# Reading a Nanobody Interface, One Change at a Time

The target here is an MmcQ/YjbR family DNA-binding protein from Actinomycetota; the sequence shown may be one domain of something longer. The binder is a nanobody, a single antibody domain that usually grips its target through three loops, CDR1 to CDR3.

Target sequence: MNEELLAELRRLPDVEVERSQWTGEPAIWIDGREIVHAHGDWVEIRLTGKLINRLDDERALRRARASDWVMVDKAEHAFVLELTRQALEANRRTD

Starting nanobody: QVQLQESGGGLVQAGSSLRLACAATGSILFILLMGWYRQAPGKQRGMVAIITSDGQTKYADSVKGRFTISRDNAKNTVYLQMNSLKPEDTATYYCHAEILVDADNPFAYEDYWGQGTQVTVSS

A model of the two together, with the target as the first chain:
Amino acid sequence: MNEELLAELRRLPDVEVERSQWTGEPAIWIDGREIVHAHGDWVEIRLTGKLINRLDDERALRRARASDWVMVDKAEHAFVLELTRQALEANRRTD
Amino acid sequence: QVQLQESGGGLVQAGSSLRLACAATGSILFILLMGWYRQAPGKQRGMVAIITSDGQTKYADSVKGRFTISRDNAKNTVYLQMNSLKPEDTATYYCHAEILVDADNPFAYEDYWGQGTQVTVSS
């Protein structure tokens, strides 16, 4: 994840930037849940199965293991930001 | 301990077709995706086509409608059918794979690259 994209993501409400539990690199967290990380040319974003099933956009590729994660080309900054806002809503703890 | 081996490149005239193949061999836990990248002299390596383990595909705009990526999961092999070849398609074509390297970490994928196969399209 490049510095420009990380800086944009850090400004989202209630976001913490901490090391990924899986990669050890900077990742985006909400309420103790890791929701965005990068590897290679991809940014991976944690949504829900329902959101992914409704997502009809070629820029998002579902991970093959029926996970809650999609992969987006790291150059797609605006799309990453849009999906991250949805990820925040989906992963924010209630109560 | 994983190796990617490309085949199927060559010299062809514009308008011709070629089919590239890439086989992944070695200690393979799970292949998340495979694909093809290309690099012409003096240019950066660029994505051509990728295919995920569940069959999702993505193509560079310059090859949409002409190139088709497919996958044989039983053989850990990816194919690139290249139709209506143009001189602008001349490049070294590299096979790429993201492969799981740690069964206990669902995001422990590493990138593997083939040595490349030359495709030359003459006008």

Residues are numbered sequentially along each chain, not by an antibody scheme. Every structure and every verdict on binding below comes from computation; nothing was measured, and whether any of these designs really binds is unknown.

The modelled site mixes strands and loops. The target's strands offer His37, His39, Trp42, Glu44 and Trp69, while its loops add Trp22 and a stretch from Glu58 to Arg65 that is rich in arginine. In the starting model, the binder's Phe107 (CDR3) sits among Trp22, His37, Glu44, Arg63 and Trp69, with Asn105 and Pro106 beside it against Trp22. Leu33 (CDR1) and Ile50 (CDR2) lie on Trp42, Glu98 (CDR3) hydrogen-bonds to His39 and Trp42, and Thr52 and Gln56 (CDR2) meet Leu61. At the edge, the binder's Lys64 forms a salt bridge with the target's Glu58.

Each design below changes the running best, which is replaced only when a design is predicted to beat it.

## N105A

N105A makes binding weaker, according to the model, so the starting design remained the running best. Asn105, in CDR3, had packed against the target's Trp22. The model could not place the alanine with confidence. Alanine has neither the amide nor the reach of asparagine, which probably leaves less to hold Trp22.

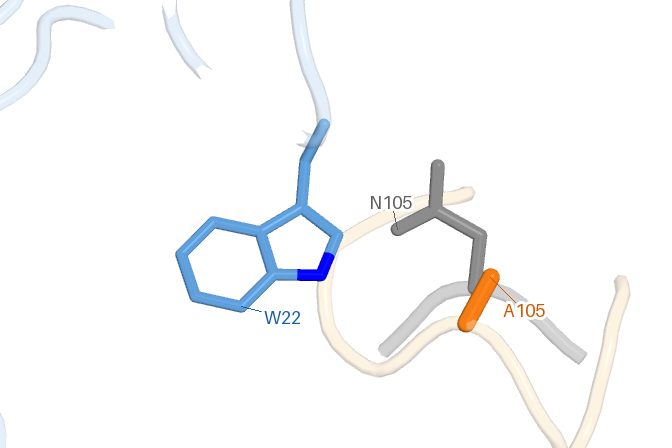
Close-up of N105A beside the target's Trp22, with the old side chain in gray, the new one in orange and the target in blue. The close-ups each come from a single predicted structure, whose polar contacts are dashed; the text counts only contacts that most of the models share.

## F107Y

F107Y on the target: probable impairment, and a large one. The change was dropped. Phe107 had touched Trp22, His37, Glu44, Arg63 and Trp69, more target residues than any other side chain in the binder. Tyrosine keeps the ring and adds a hydroxyl, yet its position came out uncertain. A likely reason is that this crowded spot has no good place for the extra polar group.

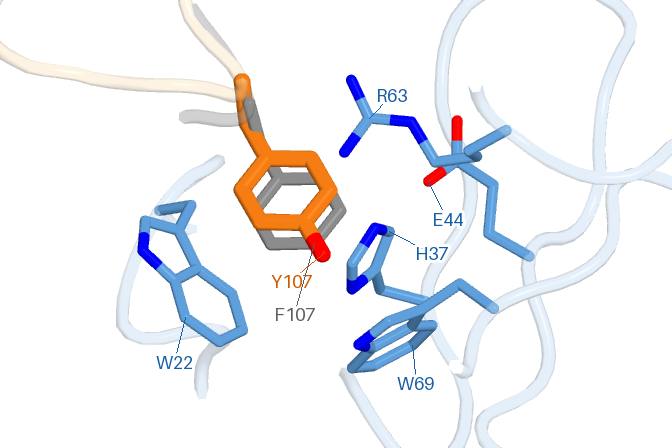
Close-up of F107Y among the target's Trp22, His37, Glu44, Arg63 and Trp69.

## F107H

Owing to F107H, the complex weakens markedly in the prediction, and the running best stayed put. Histidine also has a ring, but a smaller and more polar one. The model lost confidence in where it sits among the same five target residues. Presumably it fills the space less well and pays more to be buried there.

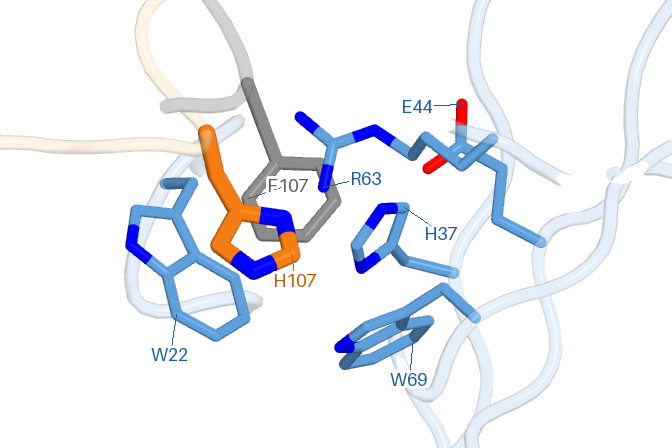
Close-up of F107H among the target's Trp22, His37, Glu44, Arg63 and Trp69.

## I50F + L100A + F107M

According to the prediction, the I50F + L100A + F107M variant binds the target worse than the running best, and it was not kept. Ile50 had packed on Trp42, Leu100 had made only slight contact with Arg65, and Phe107 had held its usual cluster. None of the three replacements was placed confidently. Methionine is greasy but has no ring, which may have hurt at 107, though the three changes came together and the blame cannot be divided.

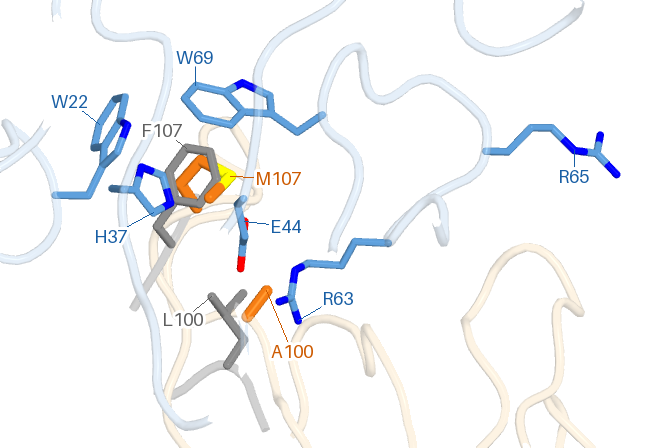
Close-up of L100A and F107M near the target's Trp22, His37, Glu44, Arg63, Arg65 and Trp69.

## T52I

Given T52I, the model would expect binding that is essentially unaltered, so the running best did not change. Thr52, in CDR2, packed on the target's Leu61, and isoleucine does the same. Elsewhere Phe107 picked up a contact with Ala66. The two side chains are similar in shape, both branched next to the backbone, which fits the lack of any clear difference.

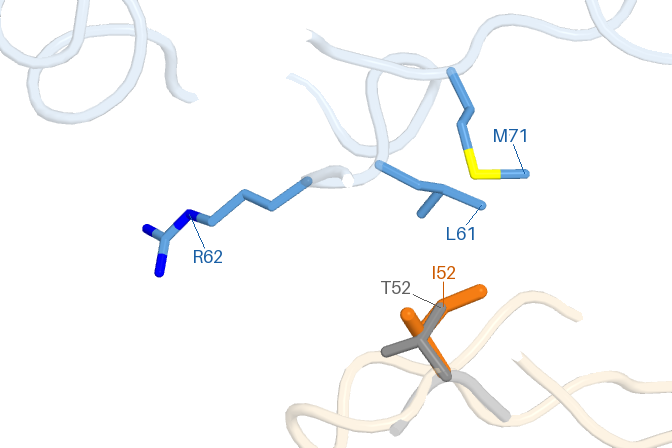
Close-up of T52I near the target's Leu61, Arg62 and Met71.

## N105Q

The N105Q variant is thought to leave this binder less able to bind the target, and Asn105 was retained. Glutamine carries the same amide as asparagine on a chain one carbon longer. Even so, the packing on Trp22 was no longer modelled with confidence. Having an amide is apparently not enough here; its reach seems to matter too.

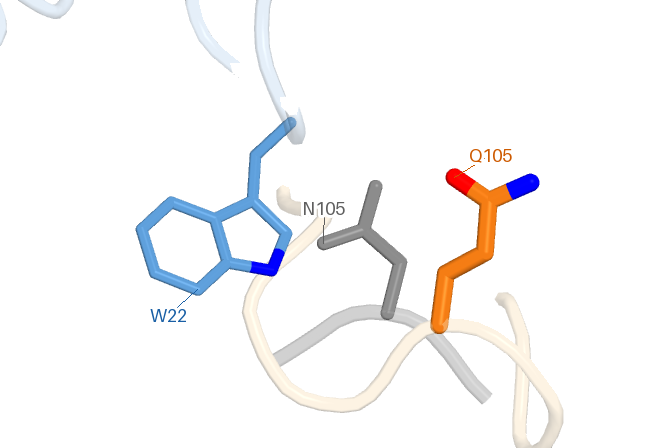
Close-up of N105Q beside the target's Trp22.

## D54F + F107Y + Y109I

D54F + F107Y + Y109I makes binding much weaker in the prediction, and none of it was carried forward. Asp54 had made light contact with Arg62 and Ala64, and Tyr109 with Arg63. All three new side chains were left without a reliable position. F107Y had already looked strongly unfavorable alone, so it may account for much of this, but the parts played by D54F and Y109I remain unknown.

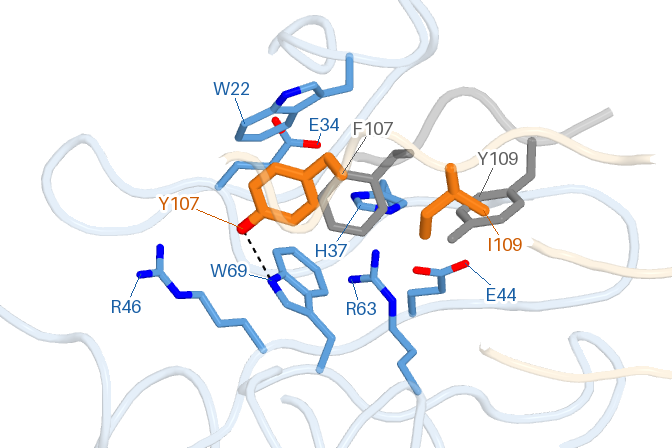
Close-up of F107Y and Y109I near the target's Trp22, Glu34, His37, Glu44, Arg46, Arg63 and Trp69.

## N105F

N105F on the target: probable impairment, again a large one, and the running best was unchanged. An aromatic ring might seem a natural partner for Trp22, but the model found no dependable position for it. Phenylalanine is much bulkier than asparagine and has no polar group, so it probably suits this spot on both counts less well.

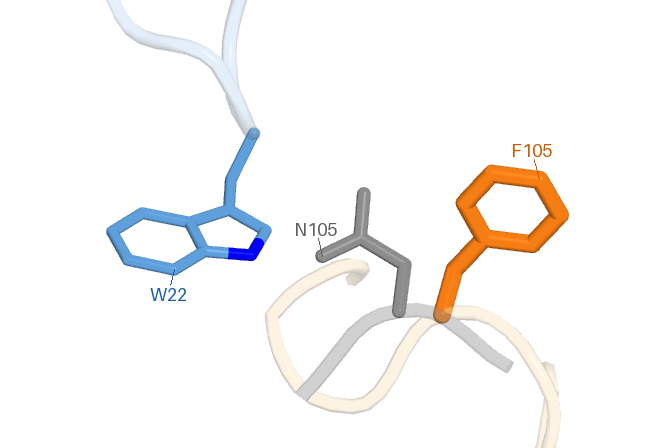
Close-up of N105F beside the target's Trp22, with the variant laid onto the earlier design's pose.

## K58L

Owing to K58L, the complex strengthens by a large margin in the prediction, and this design became the running best. Lys58, in CDR2, had only grazed Glu58, Arg59 and Asp73 on the target. Leu58 packs on Glu58 and Leu61 instead. Gln56 also gained a side-chain hydrogen bond to the backbone of Ala60, Pro106 a contact with Arg65 and Phe107 one with Ala66, while Glu98 lost its hydrogen bond to His39. The likely gain is a greasy side chain resting against Leu61 in place of a charged one with no firm partner.

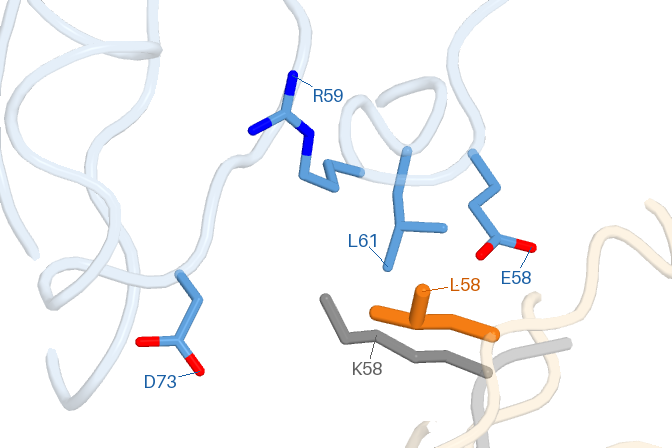
Close-up of K58L near the target's Glu58, Arg59, Leu61 and Asp73.

## T52N

According to the prediction, the T52N variant binds the target far worse than the running best, so Thr52 stayed. Asn52 gave up the packing on Leu61 for a side-chain hydrogen bond to the backbone of Arg62. Phe30 also lost its contacts with Ala64 and Arg65, and Glu98 its hydrogen bond to Trp42, leaving Glu98 close to the like-charged Glu44. Losing greasy contact at Leu61 probably cost more than the new hydrogen bond returned.

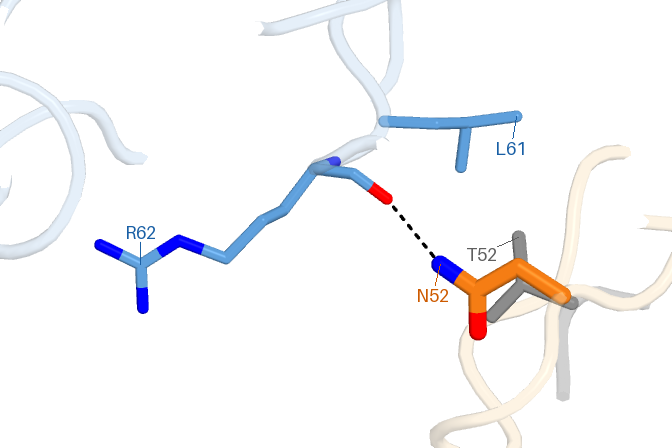
Close-up of T52N near the target's Leu61 and Arg62.

## E98K

Given E98K, the model would expect binding that is about the same, and Glu98 was kept. By this stage Glu98 hydrogen-bonded only to Trp42. Lys98 packs on that tryptophan instead. Ile50 gained Leu61 and Pro106 gained Ala66, while Leu33 lost Trp42 and Tyr109 lost Arg63. Reversing the charge made little difference overall, perhaps because lysine's long carbon chain can lie on the tryptophan.

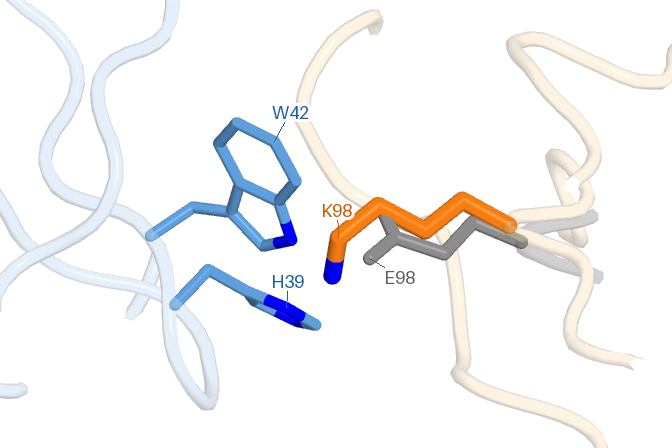
Close-up of E98K near the target's His39 and Trp42.

## L33R + D54G + L58R

The L33R + D54G + L58R variant is thought to leave this binder far less able to bind the target, and it was set aside. Leu33 had packed on Trp42 and Leu58 on Glu58 and Leu61, while Asp54 only brushed Arg62. None of the replacements was modelled with confidence. Two greasy contacts were swapped for charged arginines, a plausible source of the loss, but the three changes cannot be told apart.

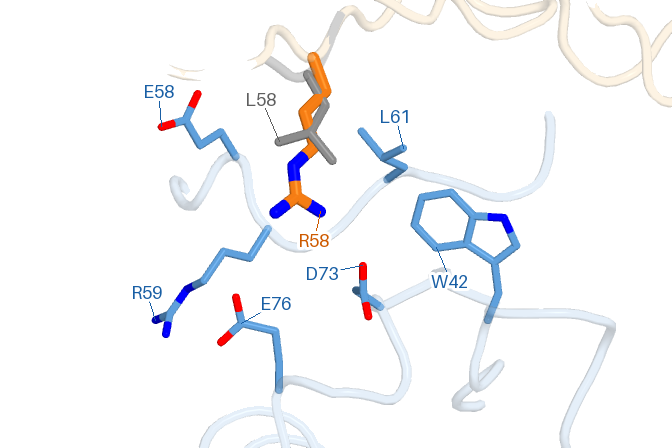
Close-up of L58R near the target's Trp42, Glu58, Arg59, Leu61, Asp73 and Glu76.

## F107I

F107I makes binding far weaker, by the model's reckoning, and Phe107 stayed. In the running best that ring touched Trp22, His37, Glu44, Arg63, Ala66 and Trp69. Isoleucine is just as greasy but smaller and not aromatic, and its placement was unreliable. Greasiness alone therefore seems insufficient; the flat ring and its size appear to count as well.

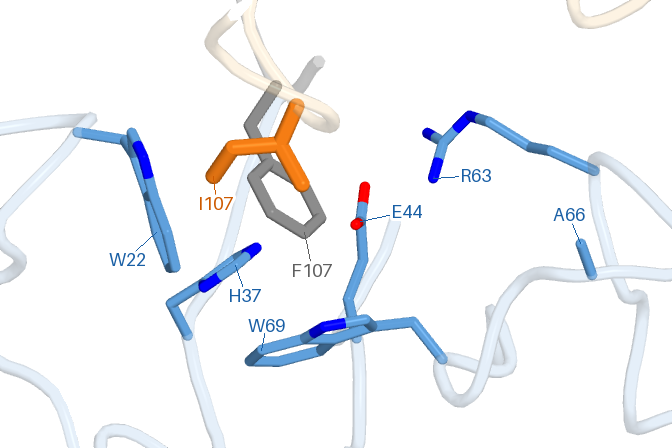
Close-up of F107I among the target's Trp22, His37, Glu44, Arg63, Ala66 and Trp69.

## E98M

E98M on the target: probable improvement, a plain one, and the design became the new running best. Glu98's hydrogen bond to Trp42 gave way to Met98 packing on both Trp42 and Met71. Pro106 gained Ala66 and Leu32 moved from Arg63 to Arg65, while Leu33 lost Trp42 and Tyr109 lost Arg63. An uncharged, flexible, greasy side chain probably suits these two neighbors better than a carboxylate does.

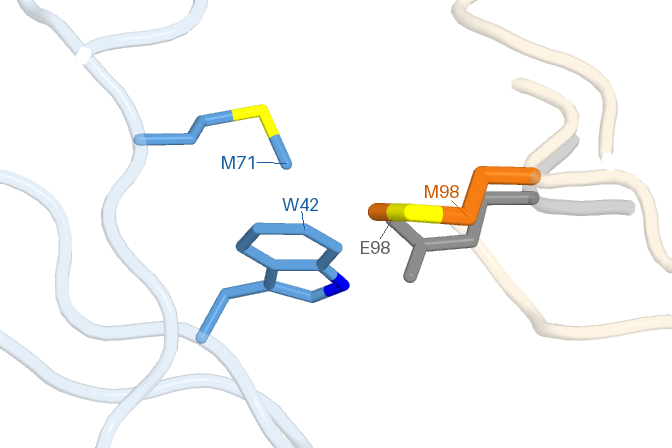
Close-up of E98M near the target's Trp42 and Met71.

## L32N + S53A + D54L

Owing to L32N + S53A + D54L, the complex strengthens in the prediction, and all three changes were carried forward. Leu54 now packs on Arg62, Arg63 and Ala64, where Asp54 had made only light contact. Asn32 gave up Leu32's packing on Arg65, and Ala53, like Ser53, does little more than graze Ala64. Leu33 regained Trp42, Met98 added His39, Tyr109 gained a hydrogen bond to Arg63, and Pro106 lost Arg65. Leu54 makes the clearest new contacts, perhaps along the carbon chains of the arginines, but no design tested it alone.

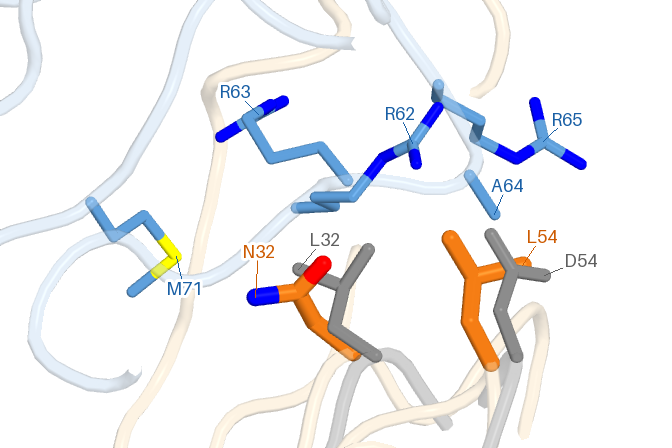
Close-up of L32N and D54L near the target's Arg62, Arg63, Ala64, Arg65 and Met71.

## D104N

According to the prediction, the D104N variant binds the target no differently from the running best, which was left as it was. Neither Asp104 nor Asn104, in CDR3, holds a steady contact with the target. Removing a charge there would be expected to matter little.

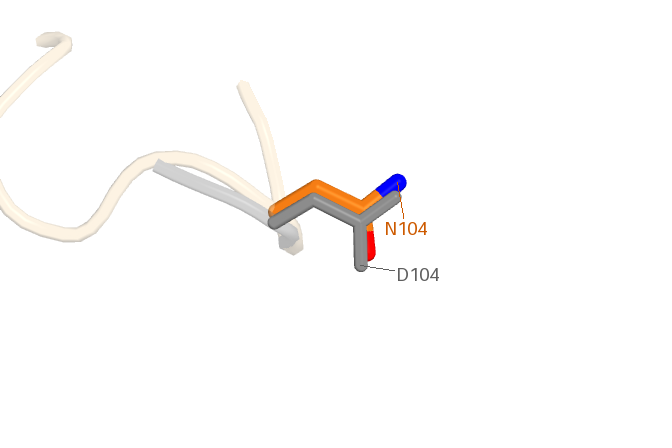
Close-up of D104N, with no target residue close enough to be drawn.

## V101I

Given V101I, the model would expect binding that is much the same, and Val101 was kept. This CDR3 position also lacks a steady target contact, before or after the change. One extra carbon on a side chain that does not reach the target gives little reason for a shift.

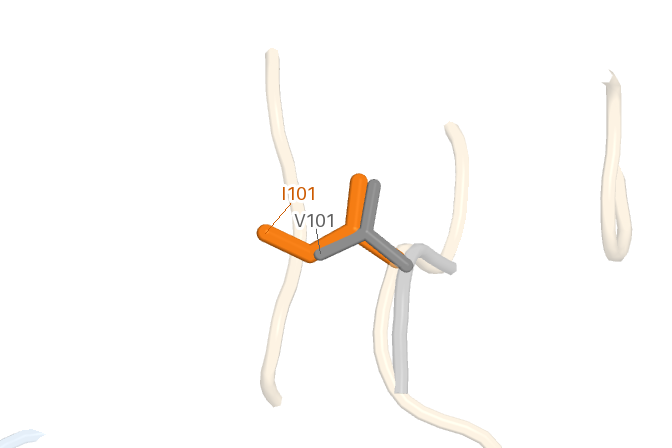
Close-up of V101I, with no target residue close enough to be drawn.

## The best design

The overall best is the starting nanobody with K58L, E98M, L32N, S53A and D54L. It is predicted to bind far better than the start, and its interface is modelled with confidence.

Final nanobody: QVQLQESGGGLVQAGSSLRLACAATGSILFINLMGWYRQAPGKQRGMVAIITALGQTLYADSVKGRFTISRDNAKNTVYLQMNSLKPEDTATYYCHAMILVDADNPFAYEDYWGQGTQVTVSS

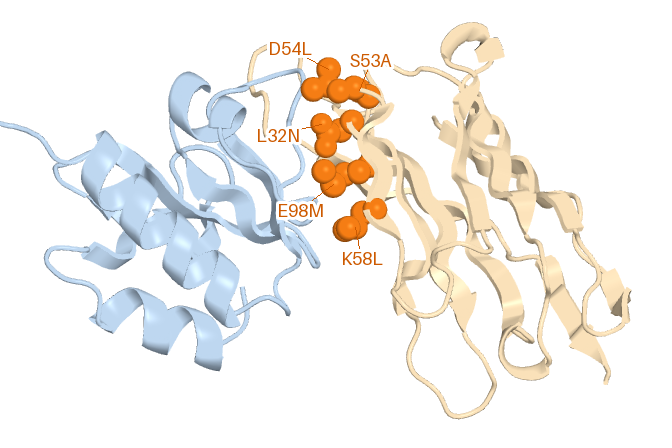
The whole final complex, with the target in pale blue, the binder in pale orange and the side chains that differ from the start as orange spheres.

## What this target wants from a binder

The predictions favor a greasy, well-fitted center with selected polar contacts around it. Phenylalanine at 107 is the clearest requirement: tyrosine, histidine and isoleucine each looked far worse alone, and methionine fared poorly in company. Beside it, position 105 favors asparagine, since alanine, glutamine and phenylalanine all looked worse against Trp22.

In CDR2, position 58 favors leucine over lysine. Position 52 accepts threonine or isoleucine, both of which pack on Leu61, but not asparagine. Leucine at 54 looks promising over the arginine-rich loop, though it was only tested alongside L32N and S53A. At 98, by Trp42 and Met71, methionine is favored, with glutamate and lysine roughly level behind it.

Polar groups still have a place in the final model. Gln56 hydrogen-bonds to the backbone of Ala60 and Arg62, Lys64 pairs with Glu58, and Tyr109 hydrogen-bonds to Glu44 and Arg63. None of these three was tested by a change of its own, so their importance is inferred from contacts alone.

What to avoid, on this evidence, is adding polarity or losing the ring at 107, changing the size of the side chain at 105, or trading the packing at 52 for a hydrogen bond. Arginines at 33 and 58 are also suspect, though they were tried only together and with D54G. Positions 101 and 104, which do not steadily touch the target, tolerated the small changes tried there and offer little obvious leverage.